# Reading a nanobody interface, mutant by mutant

Target, a SagB-type dehydrogenase family enzyme from Nocardia: MRRRTVRDFAERPITAEAAGQLLWAAQGLVDGEHRTTPSAGGLYPLSVALTAGNVDGISPGVYHYEPTAHRLLCRSDEDPRGALRDAAIDDQPWLATAPAVLVLTADIDRATDHFADQPPHGRRGERYAYIETGHAAQNVYLQATALGLGTVLVGGFDETRLVTTIPALCPAGHRPTALLPVGHPAGPRSGGSPLDGR

Starting binder, a 122-residue nanobody (VHH): QVQLQESGGGSVQAGGSLTLSCAASGYSNIINTIGWFRQAPGKENEGVAAILSSGGSTTYADSVKGRFTISRDNAKDTVYLRMNSLKPEDTAIYYCASLGLFRRLSKEPDYWGQGTQVTVSS

This is the structural model for those sequences.
């Protein structure tokens, strides 16, 4: 199975079912205890939000994913595409046009406190949170590929501008660690080669 | 706190119609799937129909397609199951349940209502 990095999306919506499968791939609950993405010490400092702009069956808004019940909690009913356009940096115009964005967030302070007395002195928890962000993003890539959808991991963003522009984005105490816009790939010119994912 | 409460059960002759209601209080800010399940005496639970809480996306068991219709009134936070052309085999306790974002009727629900009895006499 070949995953696809996509930065150019068709205007076509994704379905609520597809969004649910992607959210589950990122942080879904398995066997009532563990999540689809592994977590050091079983801490699970990550959460995932959905900015829905064009998702059939989900009104435009900002949603937090609840793994225990596999559901979305609405935190804003404002269409996020205008705010995403305002928060985008120079070379990310597709953030505003993607039908949905999965936003990985982490309680970095909780992770830091949990591992505080272990090498590397106070920084192990933060390191794990970002490693786990990568695991979650990879699971989303694989699931999107299986669904015929495309995505890209965006780690380069202005955190302050993003959370100021979209106040409902993160749970309390969390900060965003990665953005994953998802959608149907636009035409044959998207991606092009395996090296585009770099 | 979310709660599911069924109503509208009763007795009807074969060929008749009945509409069940599921009051889904506490779901106003939640996106999930609500489904109807039934258990006949001595039988296992069977998924009947499911609808995404925002409406529009529906699924039906083969045994009820064309006879049953699931719908949602978001203003009333209520899911309906309209049952037409009822048969004695439809006799069961009907349960409203939360399925999360899964639409599959075979997925075990996370949360159940108390149930309402439907009896179809021949």
């Amino acid at each position: 199975m070949r995953r696809r990095t996509v930065r150019d999306f068709a205007e076509r919506p994704i379905t609520a079912e597809a969004a649910g499968q992607l959210l589950w791939a990122a942080q879904g609950l398995v066997d009532g205890e563990h999540r689809t993405t592994p977590s050091a010490g079983g801490l699970y400092p990550l959460s995932v939000a959905l900015t829905a702009g064009n998702v059939d069956g989900i009104s435009p808004g900002v949603y937090h994913y609840e793994p225990t019940a596999h559901r979305l909690l609405c935190r804003s009913d404002e269409d996020p595409r205008g705010a995403l356009r305002d928060a985008a940096i120079d070379d990310q115009p597709w953030l505003a046009t993607a039908p949905a964005v999965l936003v990985l967030t982490a309680d970095i302070d909780r992770a830091t406190d949990h591992f505080a007395d272990q090498p590397p002195h106070g920084r192990r928890g933060e390191r794990y949170a970002y490693i786990e962000t990568g695991h979650a993003a990879q699971n989303v890539y694989l699931q999107a590929t299986a669904l015929g959808l495309g995505t890209v991991l965006v780690g380069g963003f202005d955190e302050t501008r993003l959370v100021t522009t979209i106040p409902a984005l993160c749970p309390a105490g969390h900060r965003p660690t990665a953005l994953l816009p998802v959608g149907h790939p636009a035409g044959p010119r998207s991606g092009g080669s395996p090296l585009d994912g770099r | 706190q979310v709660q599911l409460q069924e109503s509208g059960g009763g007795s009807v002759q074969a060929g008749g119609s009945l509409t069940l209601s599921c009051a889904a209080s506490g779901y106003s800010n939640i996106i999930n799937t609500i489904g109807w399940f039934r258990q006949a005496p001595g039988k296992e639970n069977e998924g009947v129909a499911a609808i995404l809480s925002s409406g529009g996306s529906t699924t039906y068991a083969d045994s009820v397609k064309g006879r049953f219709t699931i719908s949602r009134d978001n203003a009333k936070d209520t899911v309906y199951l309209r049952m037409n052309s009822l048969k004695p085999e439809d006799t069961a306790i009907y349960y409203c349940a939360s399925l999360g974002l899964f639409r599959r009727l075979s997925k075990e629900p996370d949360y159940w209502g108390q149930g309402t009895q439907v009896t179809v006499s021949s």

The target site combines strand residues Tyr63 and His70 to Cys74, helix residues Ala16, Glu17, Gly20 and Ala69, and loop residues Gly57 and Ile58. The binder's CDR1 and CDR3 hydrogen-bond to the strand's backbone, while CDR2 sits by Gly57. Numbering is sequential along each chain and follows no antibody scheme.

All structures and binding outcomes here are computed estimates, and none has been measured. Each mutant carries replacements in the binder and is compared with the parent sequence, the best design up to that point.

## CDR3 and CDR2 around His70 and Gly57

Would G100N/L101Y/R103Q be a gain or a loss for binding to the target?

Prediction: A large loss. In the parent, Leu101 packs against the target's Gly20, His70, Arg71 and Leu72, Arg103 forms a salt bridge with Glu17, and Gly100 grazes Ala69 and His70. The mutant has no reliable pose. Added bulk may crowd this patch, but no single replacement can be blamed.

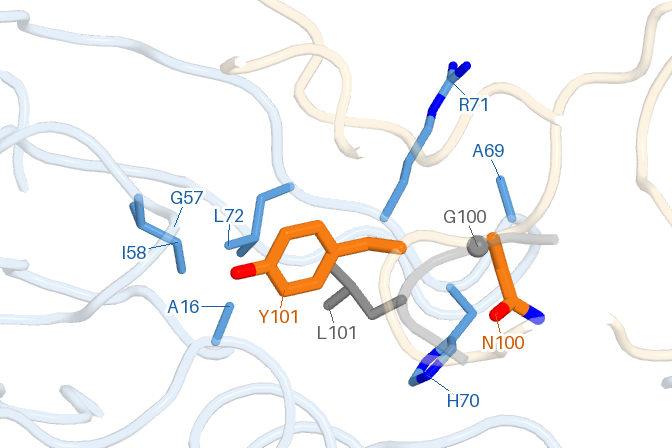
L101Y and G100N near the target's Ala69, His70 and Leu72, with old side chains gray, new ones orange and target residues blue. These views use one predicted model apiece and draw its polar contacts as dashes; the text counts only contacts that most of the models share.

How would S54R change the binder's engagement with the target?

Prediction: It weakens engagement. Ser54 hydrogen-bonds to the backbone of the target's Gly57. Arginine instead reaches Cys74 and forms a salt bridge with Asp77, which apparently does not make up for losing a small residue's close fit.

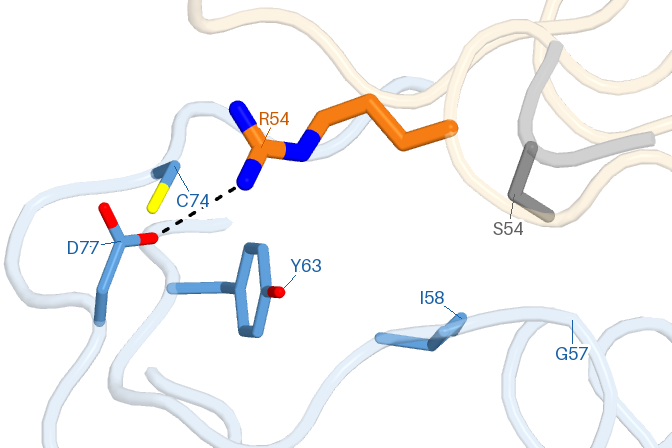
S54R with the target's Gly57, Cys74 and Asp77.

Is G100F/F102L/R103Y a stronger binder, a weaker binder, or no different?

Prediction: A much weaker binder. The parent's Phe102 rests against the target's Trp24 and His70, and Arg103 pairs with Glu17, but the mutant cannot be placed with confidence. A ring at position 100 may be too large beside Ala69, although the three effects are inseparable.

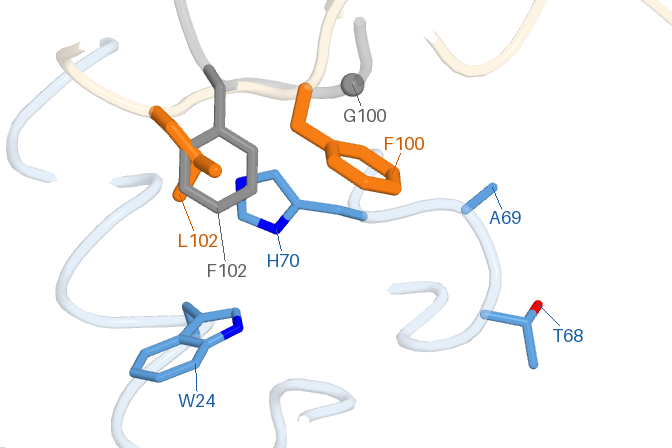
F102L and G100F near the target's Trp24, Ala69 and His70.

## CDR1 along the strand

Is the effect of I30N on affinity enhancing, neutral or detrimental?

Prediction: Strongly detrimental. Ile30 lies against the target's Arg71 and Leu73, and asparagine alone is enough to leave the pose uncertain. Leucine and the carbon stem of arginine offer a nonpolar surface, which probably suits an amide poorly.

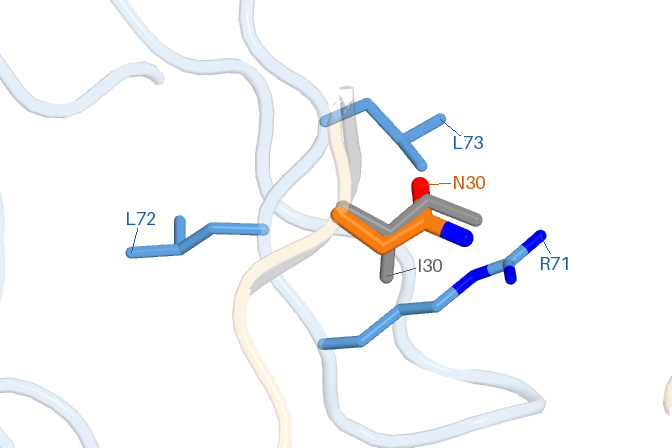
I30N beside the target's Arg71, Leu72 and Leu73.

Does N29F/I30D undermine what the parent sequence does well?

Prediction: Yes, severely. The parent's Asn29 makes a backbone hydrogen bond with the target's Cys74, next to the packing of Ile30. No dependable pose emerges for the mutant. Aspartate might seem a partner for Arg71, but the result fits a need for nonpolar packing at 30; the part played by Phe29 is unknown.

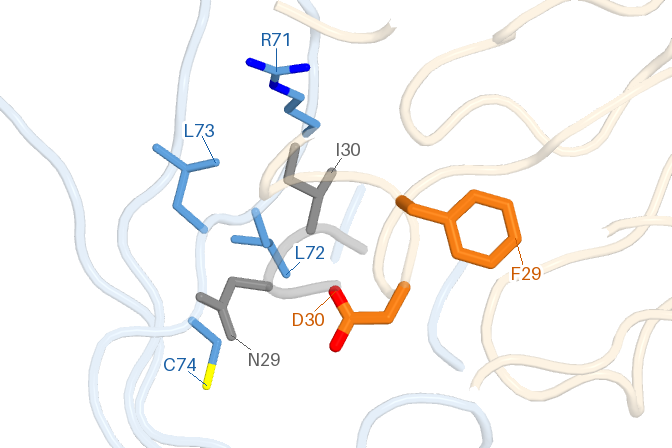
I30D and N29F, laid onto the parent's pose, near the target's Arg71, Leu73 and Cys74.

What does I31L/L52P do to the binder's affinity?

Prediction: It lowers it sharply. Ile31 packs against the target's Ile58, Tyr63 and Leu72 and shares a backbone hydrogen bond with Leu72, while Leu52 covers Ala16 and Gly57. The mutant's placement is unresolved. Leucine branches differently from isoleucine and proline constrains the backbone, so either could spoil the fit.

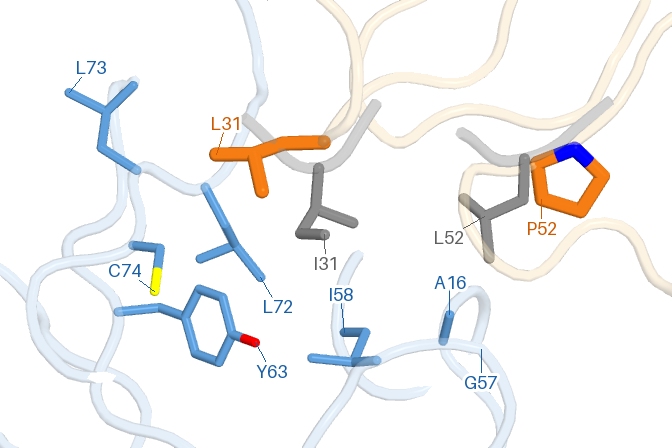
I31L and L52P, laid onto the parent's pose, near the target's Ala16, Gly57, Tyr63 and Leu72.

Would I31L/G100A/L101P be a gain or a loss for binding?

Prediction: A large loss. The parent's residues 31 and 101 make backbone hydrogen bonds with the target's Leu72 and His70 respectively, and the mutant lacks a trustworthy pose. Proline has no amide hydrogen to donate, which could disrupt the pairing with His70. Leu31 and Ala100 may also contribute.

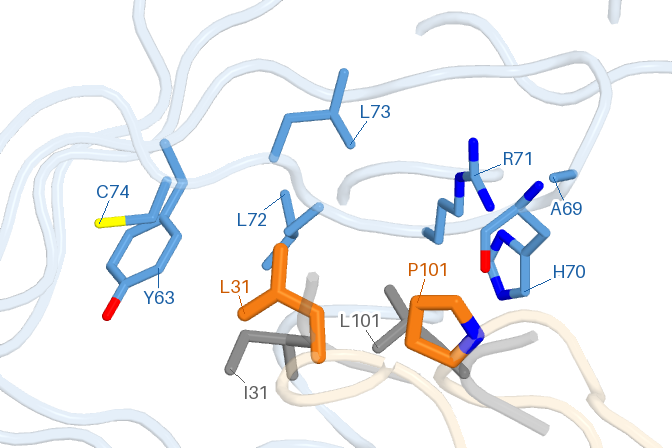
I31L and L101P, laid onto the parent's pose, near the target's Tyr63, His70 and Leu72.

## The rim of the site and Glu17

How would L52H/D110V change engagement with the target?

Prediction: It weakens engagement. His52 only brushes the target's Ala16 and Gly57, where leucine packed, and the binder's Arg103 loses its salt bridge with Glu17. Val110 packs against Ala69, which aspartate hardly reached; the binder's Tyr111 joins it, and Leu101 gains the target's Tyr65. These additions seem not to offset the losses.

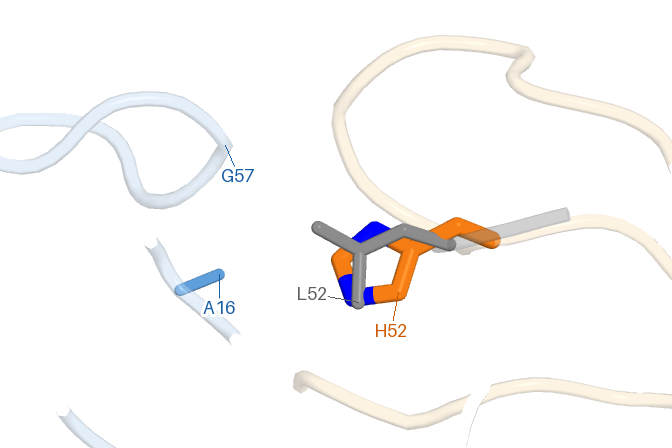
L52H beside the target's Ala16 and Gly57.

Is N29R a stronger binder, a weaker binder, or no different?

Prediction: About the same. Arg29 keeps the backbone hydrogen bond with the target's Cys74 and adds packing there, while the binder's Arg103 loses its salt bridge with Glu17. Position 29 appears to work mainly through its backbone. The parent is retained.

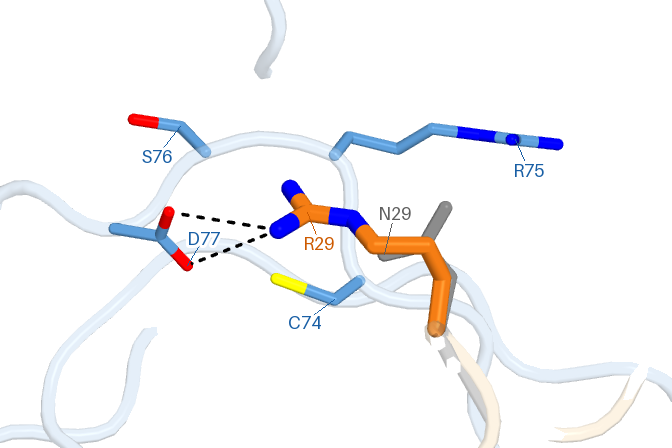
N29R near the target's Cys74, Arg75 and Asp77.

Is the effect of S54A/F102H/R103W on affinity enhancing, neutral or detrimental?

Prediction: Roughly neutral. Ala54 gives up the hydrogen bond to the target's Gly57, but the binder's Gly55 makes one through its backbone. His102 keeps contact with His70 and loses Trp24. Trp103 replaces the salt bridge with packing and a hydrogen bond to Glu17. The trades may cancel, and the parent stays.

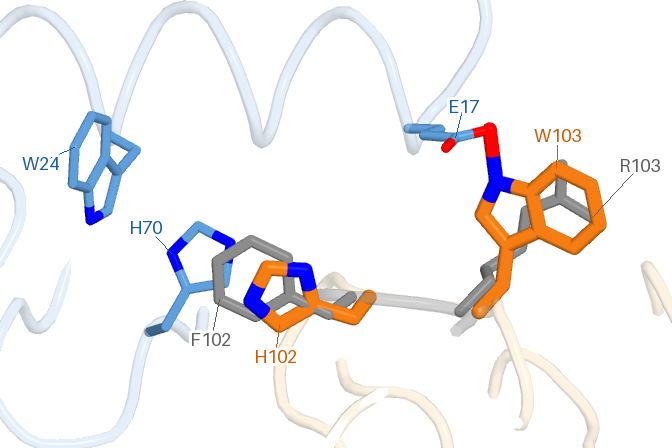
F102H and R103W with the target's Glu17, Trp24 and His70.

Does R103L undermine what the parent sequence does well?

Prediction: No, it builds on it. Leucine packs against the target's Glu17 in place of arginine's salt bridge. An exposed ion pair often yields little because water competes for both charges, so a compact nonpolar contact may be worth more here. R103L becomes the parent sequence.

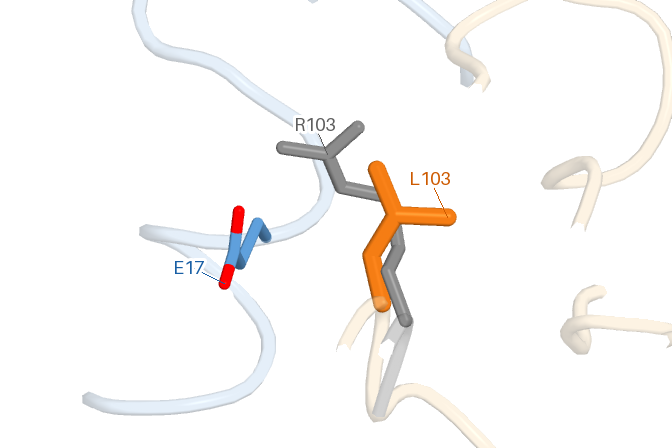
R103L beside the target's Glu17.

## The patch between helix and strand, and its neighbors

What does I30L/S54R/L101I do to the binder's affinity?

Prediction: It lowers it sharply. Leu30 keeps isoleucine's contacts with the target's Arg71 and Leu73, and Arg54 only skims Gly57, Ser59 and Tyr63. Ile101 retains Gly20 and His70, including the backbone bond, but loses Arg71 and Leu72. S54R is a suspect, having been unfavorable alone, though it may not explain the whole drop.

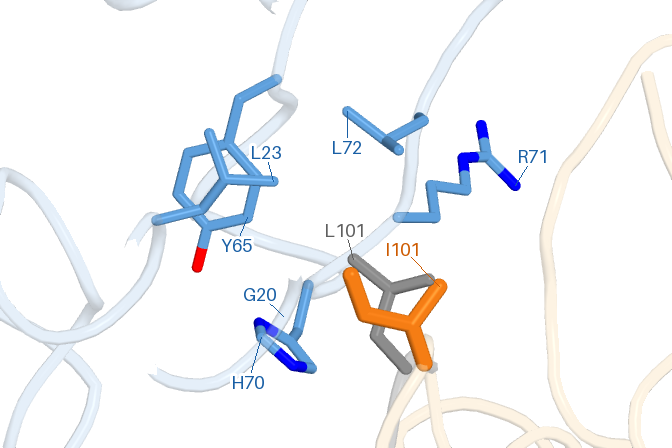
L101I among the target's Gly20, His70, Arg71 and Leu72.

Would L101I/F102V be a gain or a loss for binding?

Prediction: A gain. Here Ile101 keeps all of leucine's contacts, adds the target's Ala16 and makes a further hydrogen bond from its backbone to His70. Val102 has no lasting target contact, whereas phenylalanine lay against His70. The smaller neighbor may let isoleucine settle in, but the credit belongs to the pair. Both join R103L in the parent sequence.

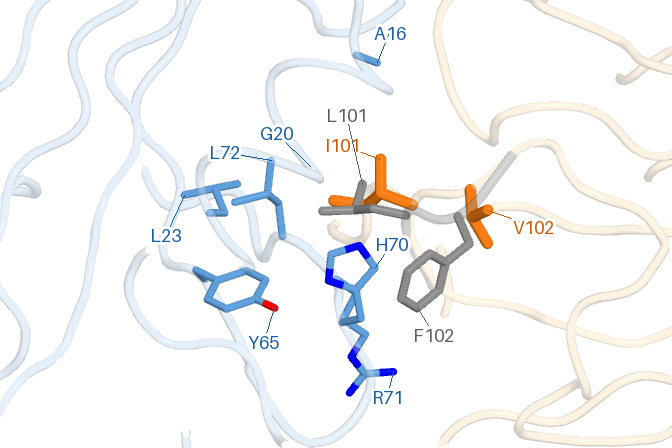
L101I and F102V near the target's Ala16, Gly20, His70 and Leu72.

How would I30T/S54K change engagement with the target?

Prediction: It weakens engagement. Thr30 keeps the target's Arg71 but loses Leu73. Lys54 forfeits serine's hydrogen bond to Gly57 and makes only glancing contact with Ser59 and Cys74. The binder's Arg104 gains a salt bridge with Glu17, yet the result again suggests that polarity at 30, a long cation at 54, or both are costly.

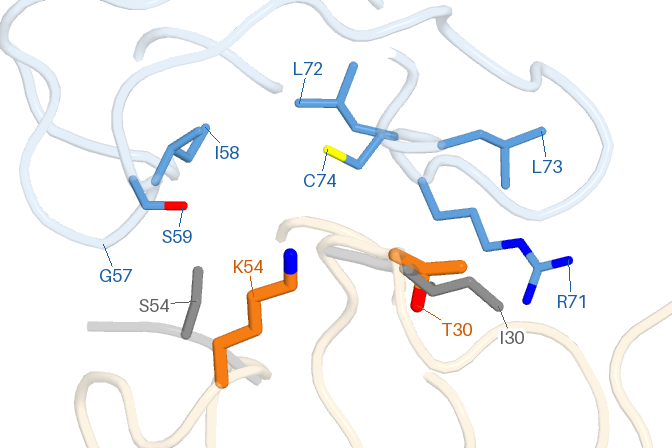
I30T and S54K near the target's Gly57, Ser59, Arg71 and Leu73.

Is I30V/L103D/D110E a stronger binder, a weaker binder, or no different?

Prediction: A much weaker binder. Val30 still packs against the target's Arg71 and Leu73, and Glu110 remains peripheral. Asp103 abandons leucine's contact with Glu17, and the binder's Ile101 loses Ala16. The binder's Ser57 and Val102 pick up Glu17, and Leu52 picks up Ala16. Repulsion between Asp103 and Glu17 is a plausible cause, though it is not isolated.

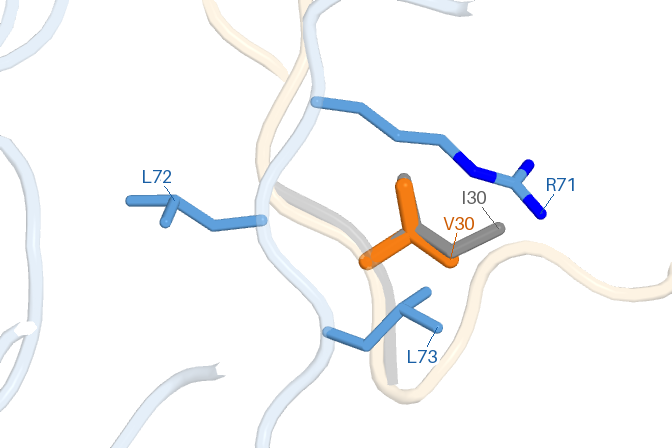
I30V beside the target's Arg71, Leu72 and Leu73.

Is the effect of I30L/I31V/S57P on affinity enhancing, neutral or detrimental?

Prediction: Enhancing. Leu30 still covers the target's Arg71 and Leu73. Val31 preserves the packing with Ile58, Tyr63 and Leu72 and the backbone bond to Leu72. The binder's Pro57 lightly touches the target's Gly57, where serine had no steady contact. These nearly unchanged contacts do not explain the gain; a subtler fit or a stiffer CDR2 might. All three replacements are kept.

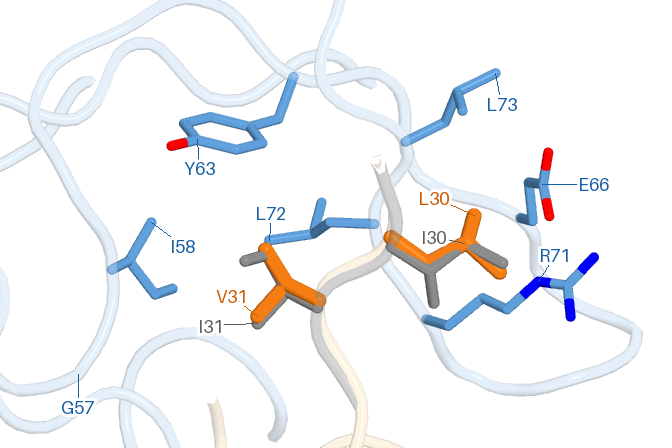
I31V and I30L with the target's Ile58, Tyr63, Arg71, Leu72 and Leu73.

## What this target wants from a binder

The best design carries I30L/I31V/S57P/L101I/F102V/R103L. It has a confidently modelled interface and is predicted to bind far better than the starting nanobody.

Final sequence: QVQLQESGGGSVQAGGSLTLSCAASGYSNLVNTIGWFRQAPGKENEGVAAILSSGGPTTYADSVKGRFTISRDNAKDTVYLRMNSLKPEDTAIYYCASLGIVLRLSKEPDYWGQGTQVTVSS

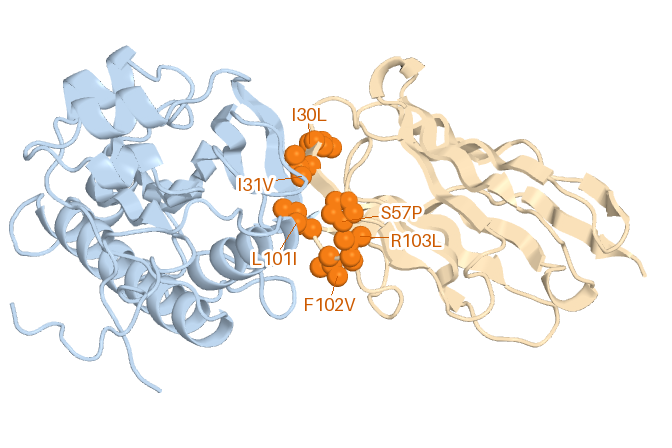
The whole final complex, with the target pale blue, the binder pale orange and side chains that differ from the start as orange spheres.

The predictions favor a binder that grips the target's strand with backbone hydrogen bonds, from binder positions 29, 31 and 101 to Cys74, Leu72 and His70 respectively. Position 29 accepts asparagine or arginine, but the packing positions favor aliphatic side chains. Isoleucine or leucine at 30 covers the target's Arg71 and Leu73, and isoleucine or valine at 31 meets Ile58, Tyr63 and Leu72. Isoleucine at 101, accompanied by valine at 102, fits between Ala16 and Gly20 on the helix and His70 to Leu72 on the strand.

Beside the target's Glu17, leucine is favored over arginine at binder position 103. In the final model, Leu103 hydrogen-bonds to Glu17 through its backbone, and the binder's Arg104 supplies the salt bridge.

The predictions argue against polar residues at binder position 30 and long, positively charged ones at 54. Leucine at 31, proline or histidine at 52, anything larger than glycine at 100, proline or tyrosine at 101 and aspartate at 103 also call for caution, though each appeared only alongside other replacements. Overall, close nonpolar packing around the backbone bonds is favored over extra salt bridges at the rim.